Side-chain replacements in a nanobody directed at a DUF732 protein

The target is a DUF732 domain-containing protein from Mycolicibacterium, and the sequence used may represent a single domain of it. All structures and effects on binding described here are computed, and none has been measured.

Target sequence: MAALLVGAGGVVAAAPANAGKDDDEFIELLDIEGVPYANETEVIRAGKQYCLDRSRPNANMGQVNNDVMTKMEWSISELQDFARSAMRTLC

Starting nanobody (VHH): QVQLQESGGGLVQAGGSLRLSCAVSGITVSDAYTYWYRQAPGKQRELVAIIKDDGITRYADSAKGRFTISRDNTKNTVYLQMDNLKPEDTAVYYCNAYIDGNDYWGQGTQVTVSS

Backbone model:
Amino acid sequence: MAALLVGAGGVVAAAPANAGKDDDEFIELLDIEGVPYANETEVIRAGKQYCLDRSRPNANMGQVNNDVMTKMEWSISELQDFARSAMRTLC
Amino acid sequence: QVQLQESGGGLVQAGGSLRLSCAVSGITVSDAYTYWYRQAPGKQRELVAIIKDDGITRYADSAKGRFTISRDNTKNTVYLQMDNLKPEDTAVYYCNAYIDGNDYWGQGTQVTVSS
Repeated sequence: MAALLVGAGGVVAAAPANAGKDDDEFIELLDIEGVPYANETEVIRAGKQYCLDRSRPNANMGQVNNDVMTKMEWSISELQDFARSAMRTLC
Repeated sequence: QVQLQESGGGLVQAGGSLRLSCAVSGITVSDAYTYWYRQAPGKQRELVAIIKDDGITRYADSAKGRFTISRDNTKNTVYLQMDNLKPEDTAVYYCNAYIDGNDYWGQGTQVTVSS
């Protein structure tokens, strides 16, 4: 997987793997799936928080999912697309 | 052991067509979400198309109307038909499968579109 990553910054941008690229790929997935969001910073923060909440011992995923849907005003389908995208890229 | 192998790349003139294949072993392709990505030199990897486990397809704006993702379950293979190719489509194309929380990647196939 990682063997073929070529960043926009070339040699100078040889930073730790995938930090900014993970965010960009997350947004790319949301865009292709049609998940609405007010701005990229907000939805990236939501995705990272989702990963943290999901990782807690004994996480109540029903409550985590309901909180995200309420805050972002998403349907269950939009939440599912968001969650899968976060798990693939941010988590 | 899961393996993805891309093939079908090559050199083609602008306006031409190519069909990429992603042969999958170790998992059943109809149980996975399968993606085509591409990466040109000096650019970030970009998503081109998705085929979901239920067969629904999605496309990036750059691919809509020109590219078609499809799947042949009997051959455990996913395809990307690329029509009306442009020099901007020049890149290494990768297939990726997501199943059960795991990502699997092929090694890529080069597509070069000359003017």

Residues are numbered sequentially along each chain, without an antibody numbering scheme. The site is largely helical. One stretch of the target sets hydrophobic L29 and I32 among acidic E25, E28, D31 and E33, while another presents D81, R84, M87 and R88. Loop residues A15 to N18 and G34 complete the surface.

The starting nanobody meets the target with its three CDR loops and part of its framework. Each trial is compared with the baseline, the best design so far, which is initially the starting sequence.

Trial 1. R58W and Y59V alter neighboring CDR2 residues of the binder: R58 rests against target I32, which Y59 only grazes. The pair is computed to be unfavorable. No reliable binding pose emerges, so the new contacts are unknown. Tryptophan may fit poorly where a flexible cation lay beside an acidic helix, but this trial cannot separate the two replacements.

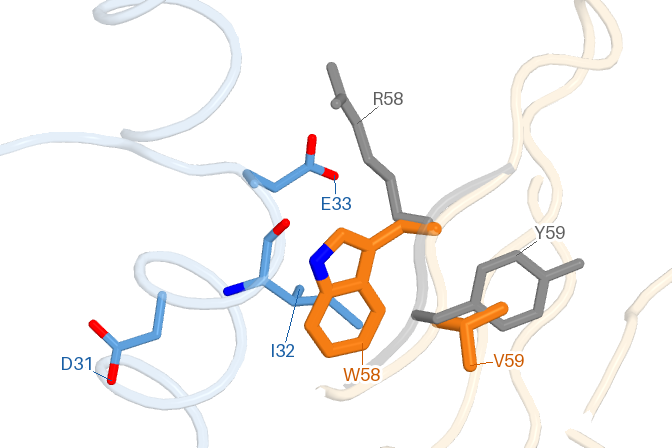
R58W and Y59V overlaid on the baseline pose near target D31, I32 and E33, with old side chains gray, new ones orange and target residues blue. Here and below, any dashes link polar atoms that lie close in one sampled model; the text goes by what most predictions agree on, which may be fewer bonds.

Trial 2. Y35F removes the hydroxyl from a CDR1 tyrosine lying against target L29 and R88, while R58K puts lysine in place of the arginine on target I32. Though chemically conservative, the combination is computed to be strongly unfavorable. The nanobody has no dependable placement. Retaining a ring and a positive charge is apparently insufficient, and the hydroxyl, the guanidinium group or both may matter.

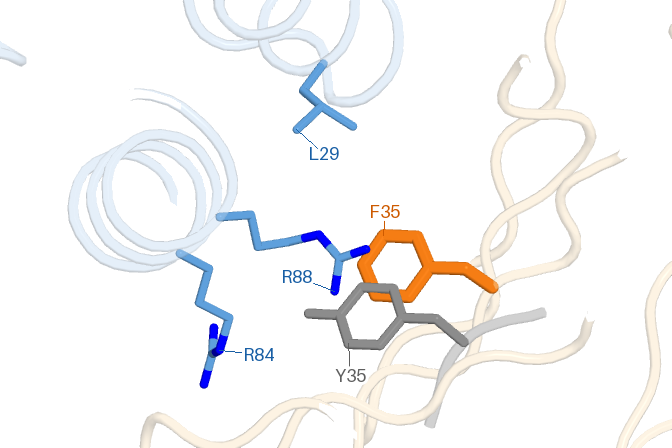
Y35F with target L29, R84 and R88.

Trial 3. I50D replaces a CDR2 residue touching target I32 and E33, and Y98P replaces a CDR3 ring lying on target R88. The result is computed to be very unfavorable, with no trustworthy pose. Aspartate may be repelled by target E33, while proline removes the ring and constrains the loop; either could be responsible.

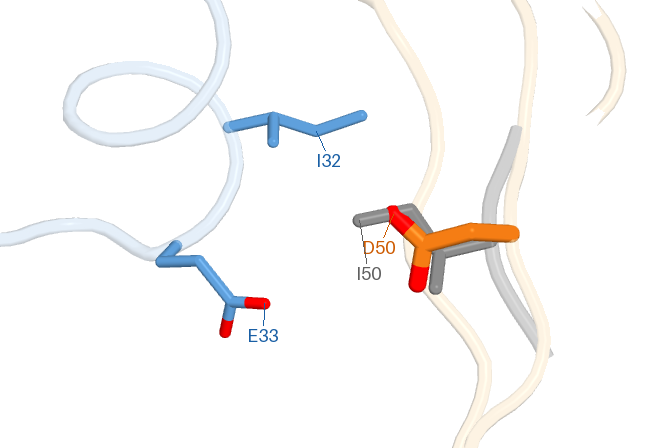
I50D overlaid on the baseline pose beside target I32 and E33.

Trial 4. Y35Q alone exchanges the tyrosine against target L29 and R88 for a flexible amide. This replacement is computed to be strongly unfavorable and leaves the binding arrangement uncertain. Glutamine can form hydrogen bonds, so polarity by itself seems unable to stand in for tyrosine's shape and nonpolar surface.

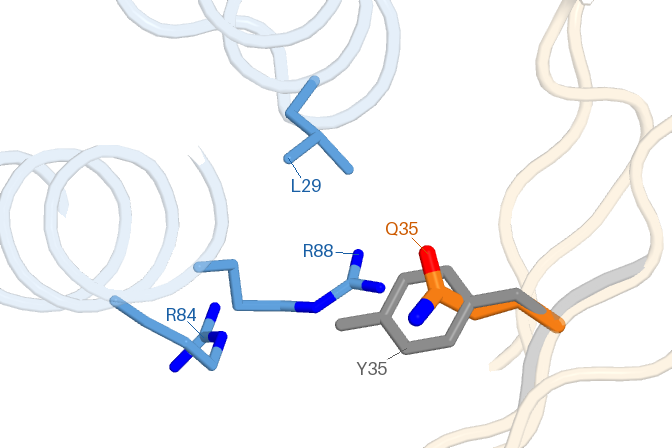
Y35Q overlaid on the baseline pose near target L29, R84 and R88.

Trial 5. R58W now appears by itself, replacing the arginine on target I32. Its effect is computed to be highly unfavorable, again without a credible pose. The penalty in trial 1 therefore need not involve Y59V, and a large hydrophobic ring seems a poor substitute for arginine at this acidic edge.

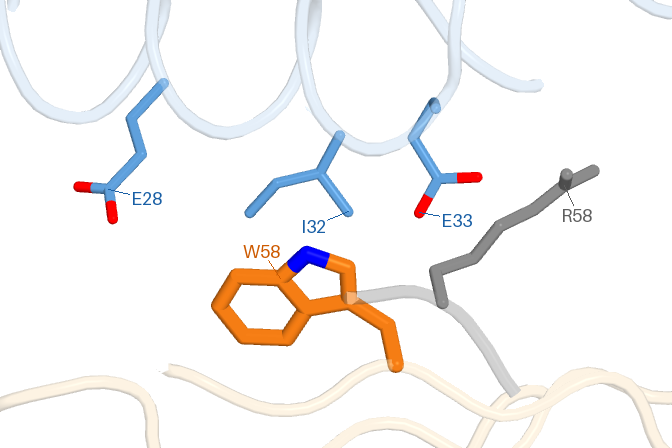
R58W with target E28, I32 and E33.

Trial 6. Y35F is paired with Y98L, changing both tyrosines that touch target R88, the first of which also meets target L29. Together they are computed to be strongly unfavorable. No pose can be assigned reliably. Both lose a hydroxyl, and leucine also lacks an aromatic face to lay against arginine, though their separate costs are unknown.

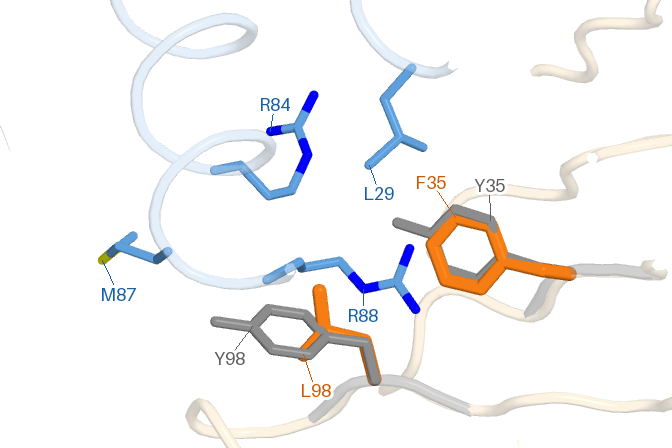
Y35F and Y98L overlaid on the baseline pose near target L29, R84, M87 and R88.

Trial 7. Y33H replaces a CDR1 tyrosine that touches and hydrogen-bonds to target R84, and D100G replaces a CDR3 residue with no persistent target contact. The pair is computed to be strongly favorable, and both enter the baseline. The pose shifts, with binder H33 still against target R84 but without the hydrogen bond, and binder G100 making no lasting contact. A smaller ring or a more flexible loop might allow better seating, but the contacts do not explain the gain.

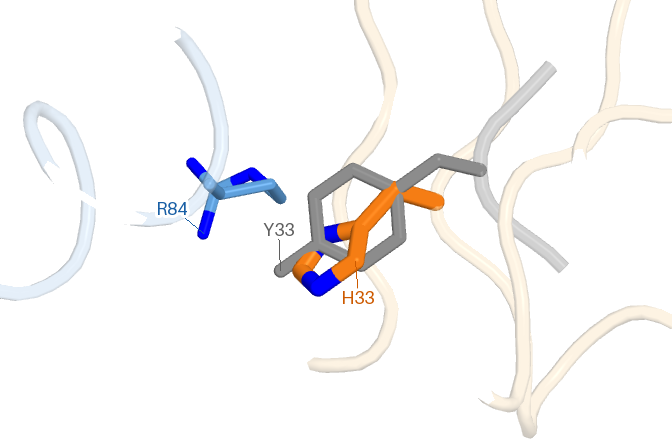
Y33H beside target R84.

Trial 8. I56T in CDR2 and I99V in CDR3 shorten two isoleucines, neither in steady contact with the target. This combination is computed to be favorable and is carried forward. The new residues also make no steady contact, but the pose moves again. Binder H33 gains hydrogen bonds to target D81 and R84, and binder Y35 gains one to target E33 while leaving target R88. Binder I50 loses contact with target E33, and binder K52 loses its salt bridge to it. The benefit is probably indirect and cannot be assigned to either replacement.

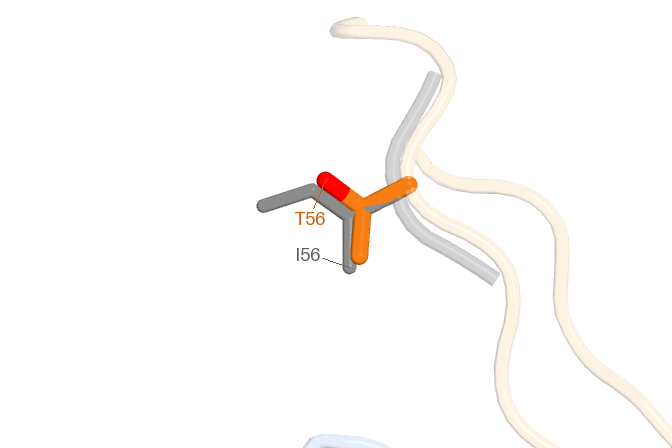
I56T, with no target residue close enough to be drawn.

Trial 9. R58L replaces an arginine that now hydrogen-bonds to the backbone of target D31 and I32 and lies along target I32, E33 and G34. The change is computed to be very unfavorable, and no convincing pose remains. Leucine cannot donate side-chain hydrogen bonds, which suggests that nonpolar contact alone is inadequate at this helix end.

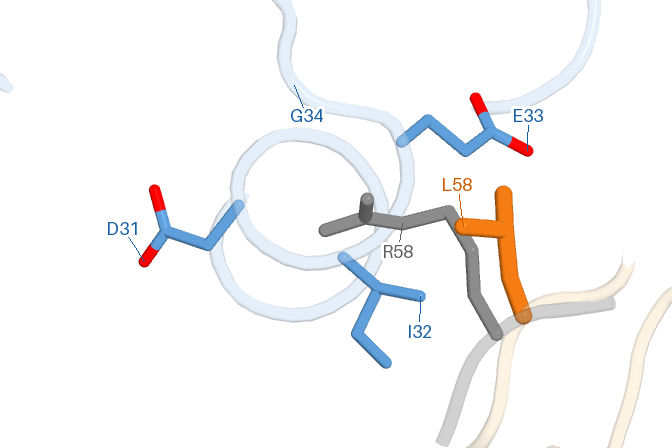
R58L with target D31, I32, E33 and G34.

Trial 10. Y35W enlarges the residue that touches target L29 and hydrogen-bonds to target E33, while D103G removes the CDR3 carboxylate paired with target R88. Their joint effect is computed to be strongly unfavorable. With the pose unresolved, crowding by tryptophan and loss of the salt bridge are both plausible causes.

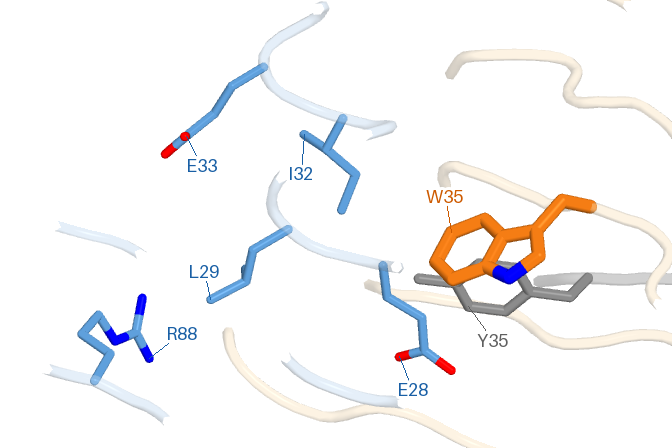
Y35W among target E28, L29, I32, E33 and R88.

Trial 11. Y35F alters the same tyrosine, on target L29 and E33, and I50N replaces the isoleucine against target I32. The variant is computed to be highly unfavorable and has no reliable pose. Phenylalanine cannot keep the hydrogen bond to target E33, and asparagine puts a polar group at a hydrophobic contact; both may contribute.

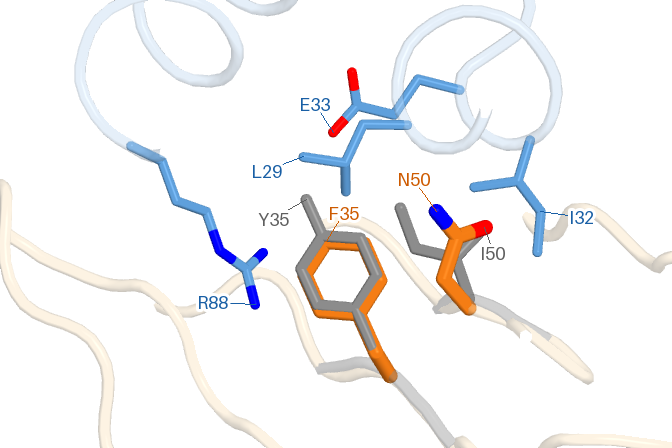
Y35F and I50N overlaid on the baseline pose near target L29, I32, E33 and R88.

Trial 12. R58T shortens the residue bonded to the backbone of target D31 and I32, and Y98W enlarges the ring now resting on target R84 and R88. These replacements are computed to be strongly unfavorable, leaving no dependable model of the complex. Threonine probably cannot reach the backbone, so tryptophan's own effect remains open.

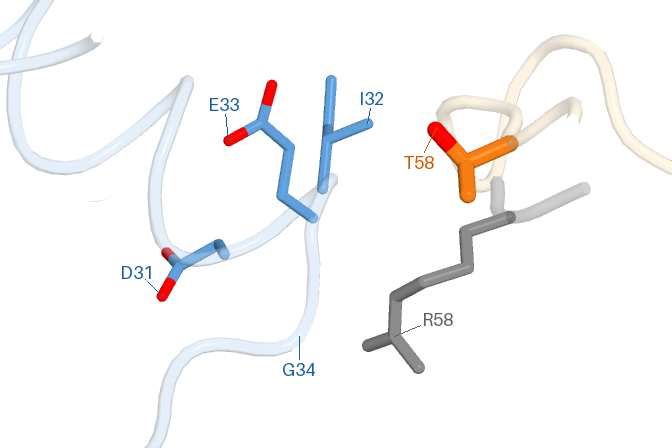
R58T with target D31, I32, E33 and G34.

Trial 13. I50V trims one carbon from the side chain against target I32. This single replacement is computed to be favorable and joins the baseline. Binder V50 keeps the same contact. Unlike the aspartate and asparagine tried earlier, valine remains nonpolar, and its smaller size may ease the fit, although the contacts do not show why it improves on isoleucine.

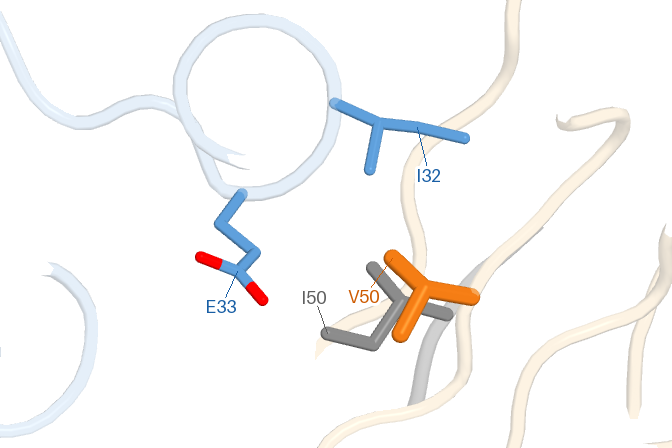
I50V beside target I32 and E33.

Trial 14. R58L is tried on the updated baseline, where the arginine still touches target I32 to G34 and bonds to the backbone of target D31 and I32. Once more it is computed to be strongly unfavorable, with no credible pose. The apparent need for arginine persists with valine at binder position 50.

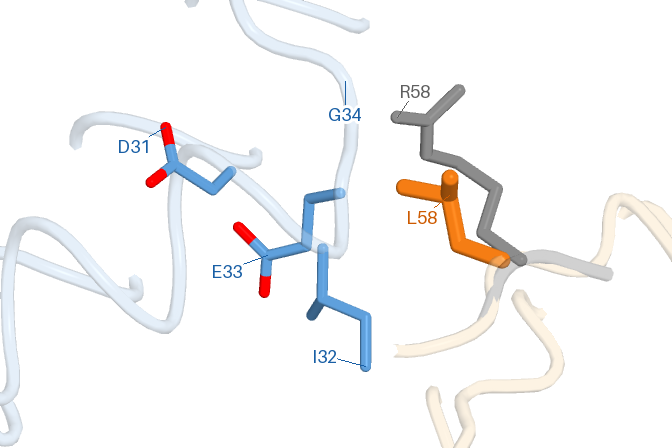
R58L overlaid on the baseline pose near target D31, I32, E33 and G34.

Trial 15. R58L is combined with Y98I, replacing both the arginine bonded to the target backbone and the tyrosine on target R84 and R88. The outcome is computed to be very unfavorable, and the nanobody's placement is uncertain. Since R58L alone carries a large penalty, little can be inferred about isoleucine.

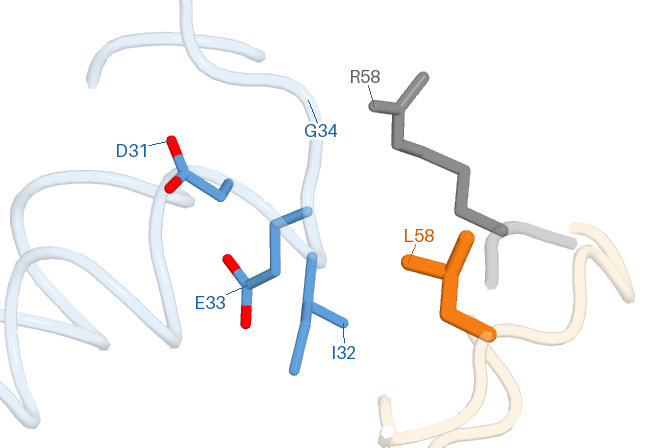
R58L with target D31, I32, E33 and G34.

Trial 16. Y35R replaces the tyrosine that touches target L29 and E33 and hydrogen-bonds to the latter, and Y98D replaces the one on target R84 and R88. This pair is computed to be strongly unfavorable. No reliable pose appears, although each new charge is opposite to that of a nearby target residue. Charge matching seemingly fails to compensate for the loss of two rings.

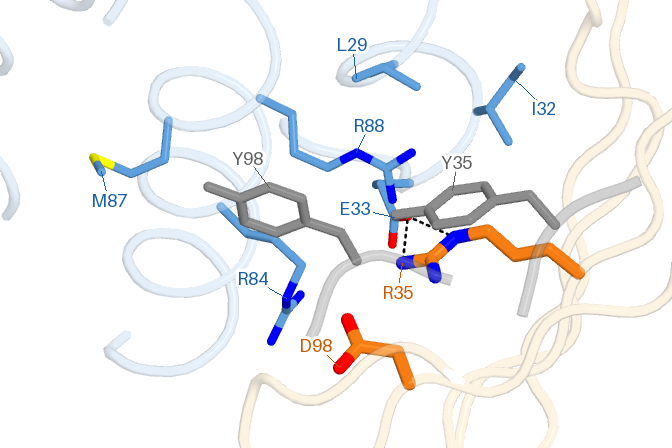
Y35R and Y98D with target L29, I32, E33, R84, M87 and R88.

The best design overall is that of trial 13, carrying Y33H, I50V, I56T, I99V and D100G. Its interface is modelled with confidence, and it is predicted to be much more favorable than the start.

Final nanobody: QVQLQESGGGLVQAGGSLRLSCAVSGITVSDAHTYWYRQAPGKQRELVAVIKDDGTTRYADSAKGRFTISRDNTKNTVYLQMDNLKPEDTAVYYCNAYVGGNDYWGQGTQVTVSS

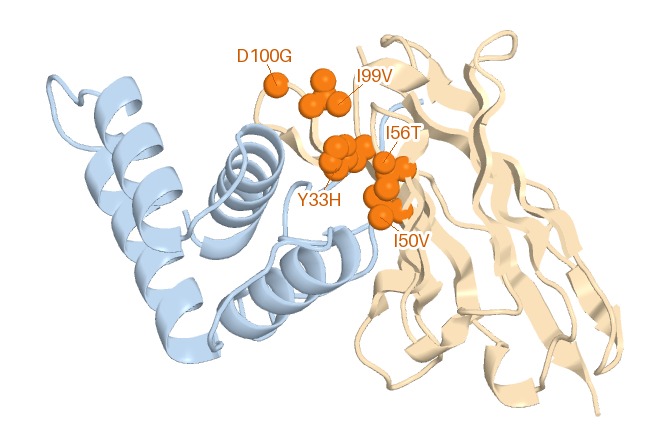
The final complex, with the target pale blue, the binder pale orange and side chains that differ from the start as orange spheres.

Along the target's acidic helix, the predictions favor nonpolar cover for L29 and I32, bordered by well-placed hydrogen-bond donors. Binder L47 and a compact V50 supply that cover, with Y35 adding a ring on target L29 and a hydrogen bond to target E33. Binder R58 reaches the backbone of target D31 and I32. Binder R45 forms a salt bridge with target E25, and framework Y94 and W105 rest on target P16, though these three positions are untested.

On the other helix, the predictions favor rings against the target's arginines, supported by polar partners. Binder H33 bonds to target D81 and R84, binder K52 pairs with target D81, and binder Y98 lies on both arginines. Binder Y37, N96 and D103 hold target R88 through hydrogen bonds and a salt bridge.

The clearest changes to avoid are replacements of binder R58 or Y35, each computed to be costly even alone. Polar residues at binder position 50 and loss of Y98 or D103 also appear unfavorable, but that evidence comes only from paired replacements. The predictions favor keeping these anchors and making modest reductions in side-chain size around them, including at loop positions that make no steady contact with the target.